# Tuning a nanobody against the small subunit of 3-isopropylmalate dehydratase

The target was the small subunit of 3-isopropylmalate dehydratase from Acidithiobacillus ferrooxidans, part of an enzyme in leucine biosynthesis.

Target sequence: MEAFTVVEAVVAPLDRPNVDTDAIIPKQFLKTIERKGLGKHLFDAWRYLERDGKQVNNPDFVLNQPAYAGAQILLARENFGCGSSREHAPWALADYGFRAVIAPSFADIFANNCVQNGILLVRLPMDVVDHLFHEVAANPGYRLRIDLPAQEVQTMGDSRYAFPMDAGHKHKLMHGLDDIQLTLQRDNAIRVYEARRRQTAPWLFRD

The starting nanobody: DVQLQASGGGSVQAGGSLRLSCVASQNIFSNNTAGWYRQVPGSQRERVALIGRSYISYAGSVEGRFTISRDNAKNSIYLQMNNLKPEDSAVYYCRAYSFLLYWGQGTQVTVSS

The two are predicted to dock like this:
Amino acid sequence: MEAFTVVEAVVAPLDRPNVDTDAIIPKQFLKTIERKGLGKHLFDAWRYLERDGKQVNNPDFVLNQPAYAGAQILLARENFGCGSSREHAPWALADYGFRAVIAPSFADIFANNCVQNGILLVRLPMDVVDHLFHEVAANPGYRLRIDLPAQEVQTMGDSRYAFPMDAGHKHKLMHGLDDIQLTLQRDNAIRVYEARRRQTAPWLFRD
Amino acid sequence: DVQLQASGGGSVQAGGSLRLSCVASQNIFSNNTAGWYRQVPGSQRERVALIGRSYISYAGSVEGRFTISRDNAKNSIYLQMNNLKPEDSAVYYCRAYSFLLYWGQGTQVTVSS
């Protein structure tokens, strides 16, 4: 999965509390164990309409609006990711192209699943989130800069909002590793380092 | 289906007042961002006023003259427009921001000098 350090991207506003995992990825798509292709089913029930037996885009859904094309940051209200916990919801978000979700609160099990799939969850106070919804509404195509090392969200108007982050989750996200990938990378890095020191003068890497 | 019905437009002399209303067919204003936009032919719609849970904002050109308000019991938002100028002539639209983005039908405001 891709490492998260700094993401500067368009914000898609999903102005709805209690967005549950069934809304994020409907139950009929939970039969797969693969994450590839789930992004086309992200928010399926809201994102698409049926016309003459065919699926078409719902032009009223925020992700189908041109102003939010290429958004990597989702802005949501309280209790995002509630309901049944499944890795399919973070898989759908990630496969669609989201790198982060900003909200006042998240369901705990959803939060743990997002870390393992490279999705940063940014918790900000309710009044700050409401302000961001205003800015996005006032400025379609509004961008935010999320700096994970600094644990800050930076606005276009130079406001900065700190967010809390578990140190272990921060490490995994910054290095783009799940538990299996972290183990494999450590082993590979040790082997590469040892080989490189033997081939090149060791003094180049000591001082 | 959510429908937004804007009304209260009309013709008025410069310096006059109008009050626009937007009624929703369902309760979509109570906890969401909503607002008023306006459009002159050949131009993009421009923001006039926004109301959120704790924030209200206005375009600089109308600040101090226009007031947005919300009545959740009536599923409505309003725009009180005072000291109207010919430059305020436009079609006015209401909008609701939810997981879907709703537009109302426009109401014409014409301000004569």

Residues are numbered sequentially along each chain, without an antibody numbering scheme. All structures and binding outcomes here were computed, and none was measured.

The site combined a helical stretch of the target, from M126 to A138, with a neighboring surface that included D15, R16, W46 and D60 to Q65. The nanobody's CDR2 and nearby framework faced the helix, CDR1 met D15, and CDR3 reached across to W46 and D60. Each variant was built on the current lead, the best design up to that point, and compared with it.

## 1. N32D

The short version for N32D: likely much worse binding. The binder's N32, in CDR1, had formed a hydrogen bond with the backbone of the target's D15, and with aspartate there was no reliable bound model. Asparagine can donate a hydrogen bond, whereas charged aspartate can only accept one. The swap also put a negative charge near the acidic D15, and either effect could have hurt. The starting design remained the current lead.

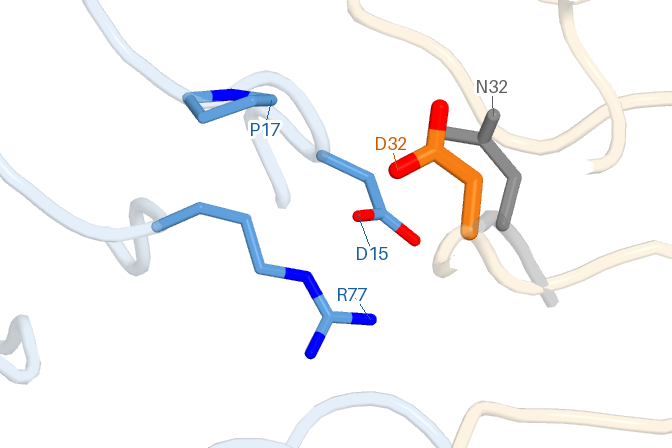
N32D near the target's D15, P17 and R77, with the old side chain in gray, the new one in orange and target residues in blue. In every panel, a dashed line is a polar contact in that particular model; only those that persist from model to model count as bonds in the text.

## 2. S57H

S57H vs. the current lead: far weaker, by prediction. In CDR2, both the serine and the histidine only grazed the target's H134, so the contacts did not explain the drop. A bulky ring may have been hard to accommodate beside the helix. The binder kept S57.

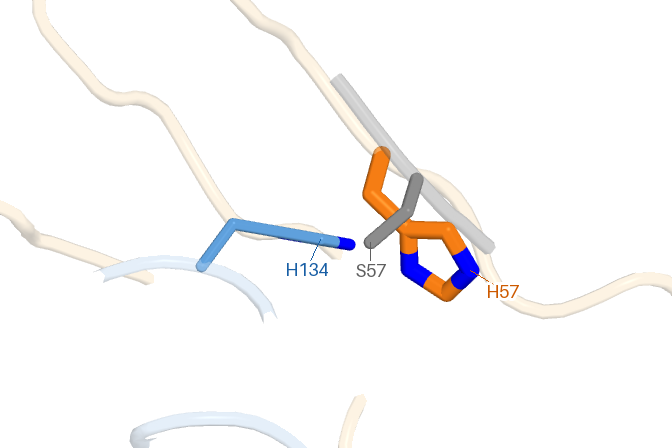
S57H beside the target's H134.

## 3. Y97R+L100Y

Y97R+L100Y was expected to weaken binding severely. In CDR3, the binder's Y97 had rested against the target's A137 and hydrogen-bonded to its backbone, while L100 lay against D60 and F61. The double mutant could not be placed on the target with confidence. It traded an aromatic ring for a flexible, charged chain at one position and enlarged the other, but this variant alone could not separate the effects. Neither mutation was kept.

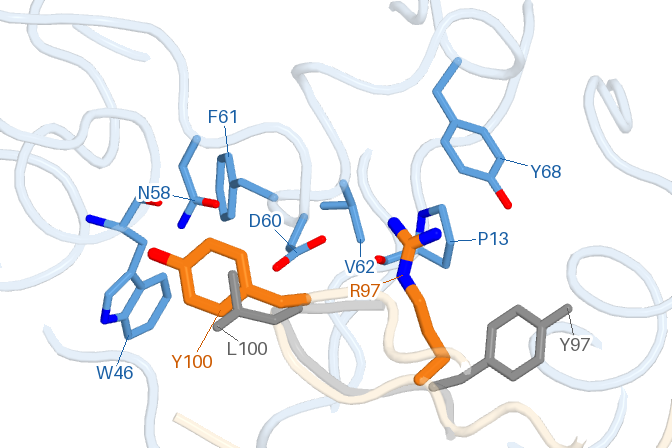
Y97R+L100Y laid onto the earlier design's pose, with the target's P13, W46, N58, D60, F61, V62 and Y68.

## 4. Y55N

Computationally, the binder carrying Y55N bound far less well than the current lead. Y55, in CDR2, had stretched along the target's helix, touching D130, H131 and H134 and hydrogen-bonding to the backbone of D127. Asparagine engaged only H134, through packing and a hydrogen bond from its own backbone. The shorter side chain apparently could not replace a ring that spanned successive helical turns, and Y55 stayed.

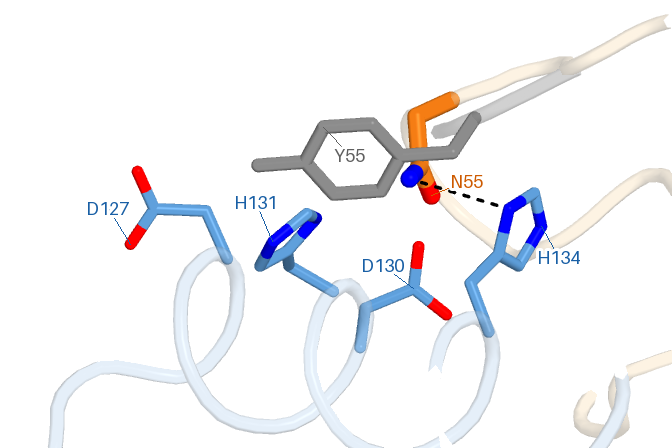
Y55N with the target's D127, D130, H131 and H134.

## 5. Y97R+F99I

Following Y97R+F99I, predicted binding was sharply reduced. The binder's R97 gave up tyrosine's contacts with the target's A137 and hydrogen-bonded to Q65 instead. I99 kept phenylalanine's partners, R16 and W46, and added L14 and F61, but the binder's nearby L101 lost its hold on V62 and Q65.

Extra contacts at one position thus came with losses elsewhere in CDR3. Y97R had now appeared in two poor variants, which made it a suspect, though it had not been tested alone. The current lead was unchanged.

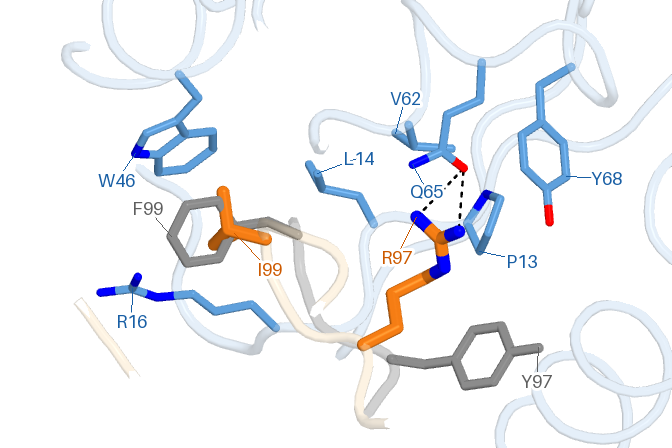
Y97R+F99I among the target's P13, L14, R16, W46, V62, Q65 and Y68.

## 6. S57G

The short version for S57G: likely better binding. Like serine, glycine made only marginal contact with the target's H134, and the gains appeared elsewhere. The binder's T33 formed a hydrogen bond with the target's R77, and its Y97 settled against D15. Removing a side chain, or freeing the backbone, may have let the nanobody sit more snugly, which would also fit the result with histidine. This variant became the current lead.

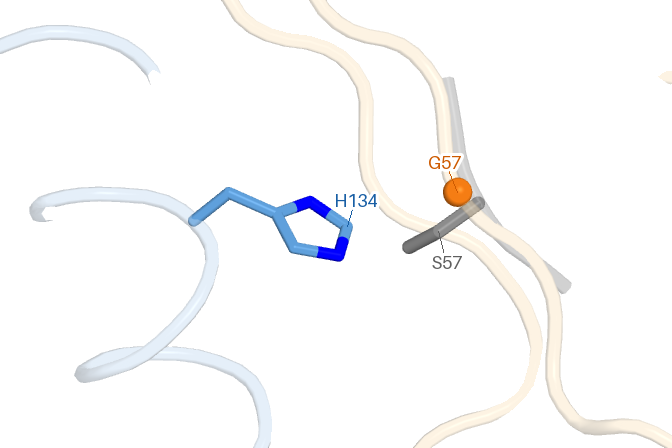
S57G beside the target's H134.

## 7. L100Y

L100Y vs. the current lead: stronger, by prediction. Tyrosine retained leucine's packing against the target's D60 and F61, extended it to W46, and made hydrogen bonds to N58 and the backbone of W46. Next door, the binder's F99 gained a backbone-to-backbone hydrogen bond with the target's V62.

A ring with a polar tip seemed well suited to this mix of aromatic and polar groups. The result also pointed to Y97R as the problem in variant 3, although that binder had lacked S57G. L100Y joined S57G in the current lead.

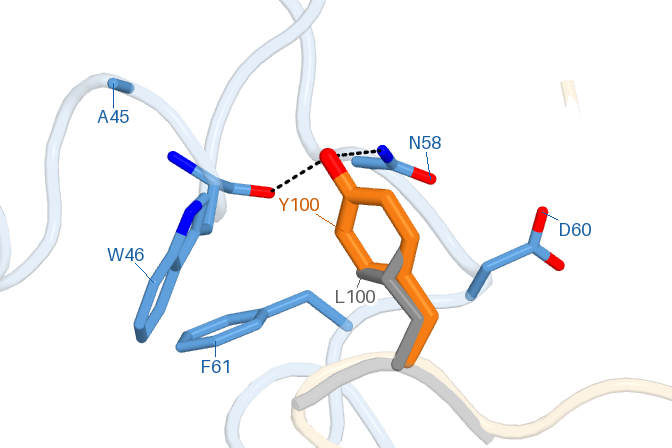
L100Y with the target's A45, W46, N58, D60 and F61.

## 8. R53P

R53P was expected to weaken binding drastically. The binder's R53, in CDR2, sat close to the target's like-charged R77, but it also formed a salt bridge with E78, leaned on D130 and hydrogen-bonded to D130 through its backbone. No dependable complex emerged with proline. That residue has neither a charge nor a backbone NH, and it restricts loop shape, so those costs probably outweighed any relief from repulsion. R53 was retained.

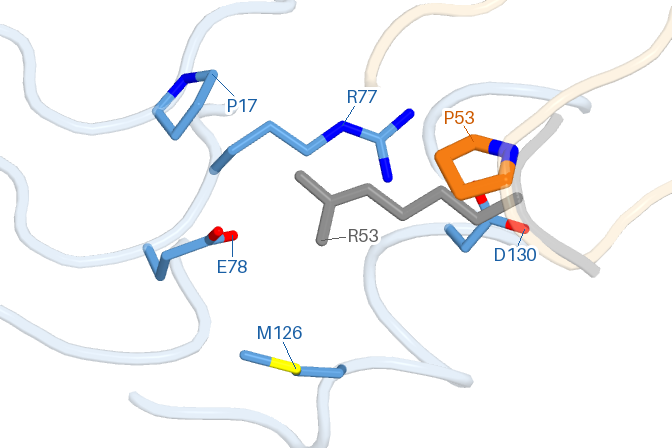
R53P laid onto the earlier design's pose, near the target's P17, R77, E78, M126 and D130.

## 9. Y97D+S98G

Computationally, the binder carrying Y97D+S98G bound much less favorably than the current lead. Its Y97 had packed against the target's D15 and A137, and S98 had paired backbones with D15. The variant's position on the target was uncertain. Aspartate would replace a ring with a negative charge beside D15, and glycine might loosen the loop, but the blame could not be divided between them. Both were discarded.

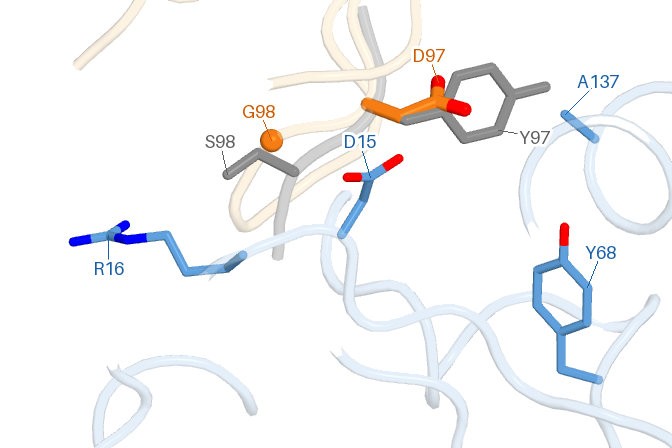
Y97D+S98G laid onto the earlier design's pose, with the target's D15, R16, Y68 and A137.

## 10. G57L

Following G57L, modelled binding fell steeply. In the current lead, the backbone of G57 now hydrogen-bonded to the target's H134, while the leucine variant had no convincing bound arrangement. Glycine had outdone serine here, and both histidine and leucine had fared badly. Together, these results suggested little room for a side chain, so G57 stayed.

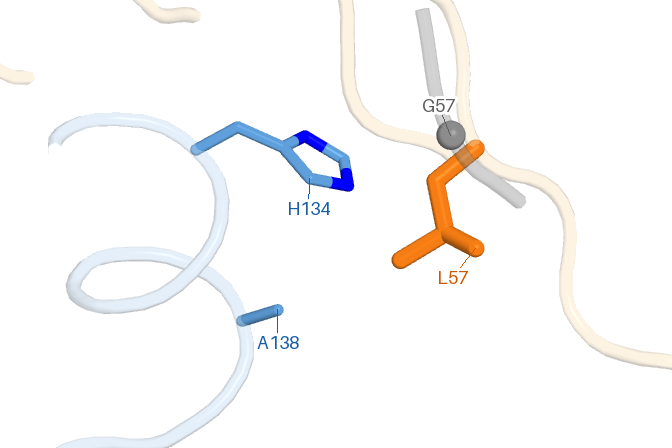
G57L near the target's H134 and A138.

## 11. G52Q

The short version for G52Q: likely far worse binding. The binder's G52, in CDR2, had only brushed the target's D130, and the glutamine variant found no well-defined placement. A glycine with little contact can still matter by letting a loop approach closely or turn tightly. Glutamine may have interfered with either role, and it was not carried forward.

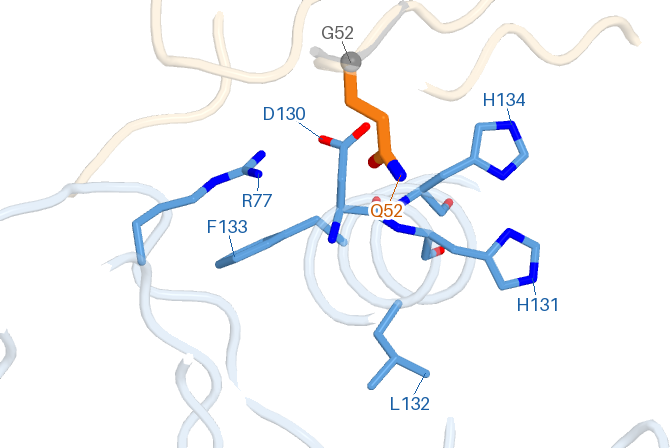
G52Q laid onto the earlier design's pose, with the target's R77, D130, H131, L132, F133 and H134.

## 12. G52R

G52R vs. the current lead: much weaker, by prediction. Arginine could in principle have turned glycine's faint contact with the target's D130 into a salt bridge, but no trustworthy complex was obtained. Since neutral and positive side chains had both done poorly, space or backbone shape looked more important here than charge. The binder kept G52.

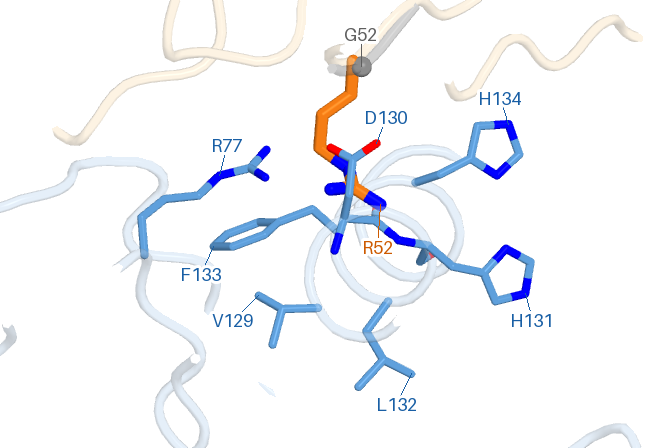
G52R laid onto the earlier design's pose, with the target's R77, V129, D130, H131, L132, F133 and H134.

## 13. R95N

R95N was expected to weaken binding greatly. R95, at the base of the binder's CDR3, had made only glancing contact with the target's Q65. Asparagine hydrogen-bonded to H134 instead, but the whole nanobody had taken a different position, so this was not a bond added to the existing interface. The arginine may have supported CDR3's shape, something its target contacts would not reveal. It remained in the current lead.

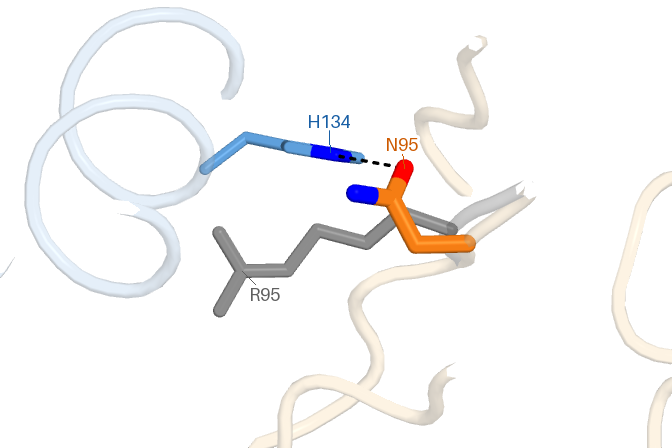
R95N near the target's H134, with the old binder laid onto the new pose.

## 14. S54Y+Y97F

Computationally, the binder carrying S54Y+Y97F bound more favorably than the current lead. In CDR2, Y54 lost serine's side-chain hydrogen bond to the target's D130 but kept the backbone one, and its ring lay across M126, D127 and D130. In CDR3, F97 preserved the packing against D15 and A137 and added P13. The binder's framework residue R47 also gained a hydrogen bond to the target's H134.

Broader coverage of the helix and a less polar ring beside proline and alanine were both plausible benefits, but neither mutation was tested alone. Both entered the current lead.

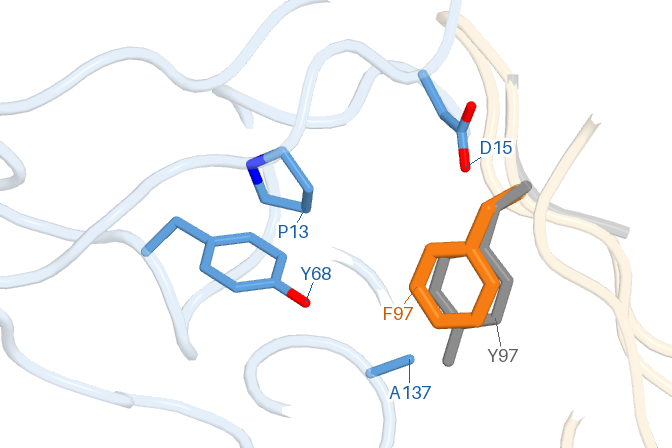
The Y97F mutation with the target's P13, D15, Y68 and A137.

## 15. Y100F

Following Y100F, predicted binding was greatly reduced. The binder's phenylalanine still lay against the target's W46, D60 and F61, but it lost contact with N58 and the hydrogen bond to the W46 backbone. Although the binder's F99 picked up the target's L14, its R47 and Y55 both lost contacts with H134. Only a hydroxyl had been removed, which suggested that this group helped anchor CDR3 and position the rest of the binder. Y100 was kept.

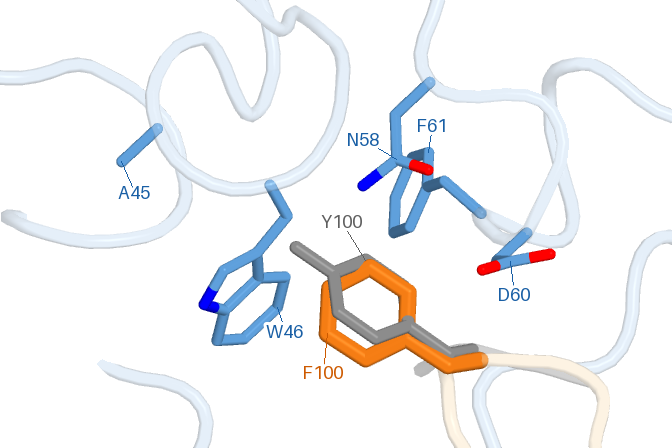
Y100F with the target's A45, W46, N58, D60 and F61.

## 16. R95Y

The short version for R95Y: likely much worse binding. With tyrosine, the binder could not be positioned reliably, a result that arginine's slight contact with the target's Q65 did not explain. A small amide and a large ring had now both upset the modelled arrangement, consistent with a structural role for R95. The current lead stood.

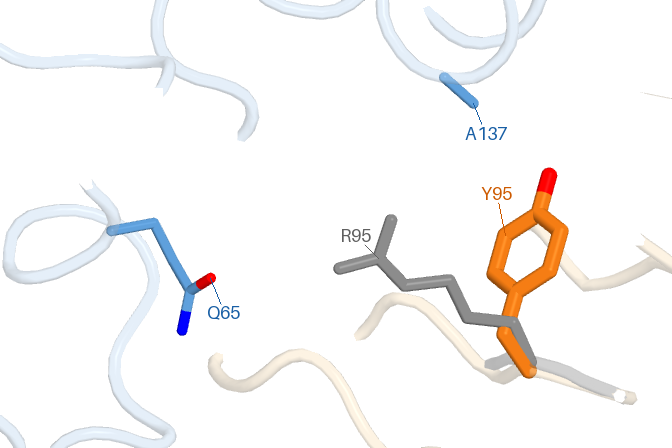
R95Y laid onto the earlier design's pose, near the target's Q65 and A137.

## What this target wants

The best design came from variant 14 and carried S54Y+S57G+Y97F+L100Y. It was predicted to bind far better than the starting nanobody, with a confidently modelled interface.

Final sequence: DVQLQASGGGSVQAGGSLRLSCVASQNIFSNNTAGWYRQVPGSQRERVALIGRYYIGYAGSVEGRFTISRDNAKNSIYLQMNNLKPEDSAVYYCRAFSFYLYWGQGTQVTVSS

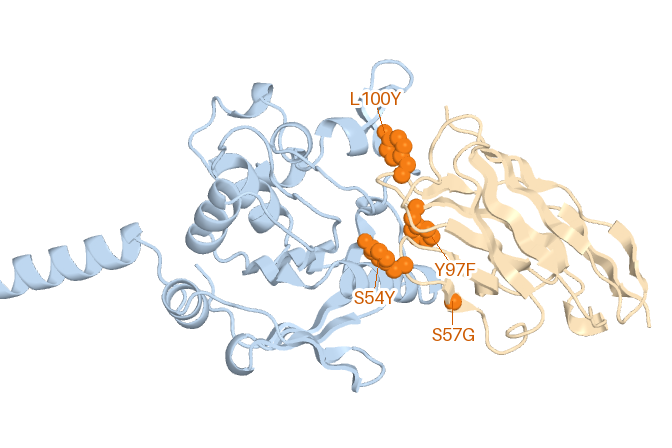
The final complex, with the target in pale blue, the binder in pale orange and the side chains that differ from the start as orange spheres.

Along the target's helix, the predictions favored broad rings with glycines nearby. The binder's Y54 and Y55 covered the surface from M126 to H134, while positions 52 and 57 did best without side chains. R53 supplied a positive partner for the target's E78, and framework residues Y37, R47 and L50, never varied, met the end of the helix.

Around the target's D15, the favored binder had a neutral N32, hydrogen bonds from T33 and S98, and an aromatic ring at 97. Farther along CDR3, F99 and L101 combined packing with backbone hydrogen bonds. Position 100 called specifically for tyrosine, with its ring against the target's W46 and F61 and its hydroxyl within reach of N58 and the W46 backbone.

The predictions argued against bulk at binder positions 52 and 57, aspartate at 32, proline at 53, shrinking Y55 and removing the hydroxyl of Y100. Charged residues at 97 also fared poorly, though always alongside another mutation. Finally, they favored keeping R95, even though it made almost no contact with the target.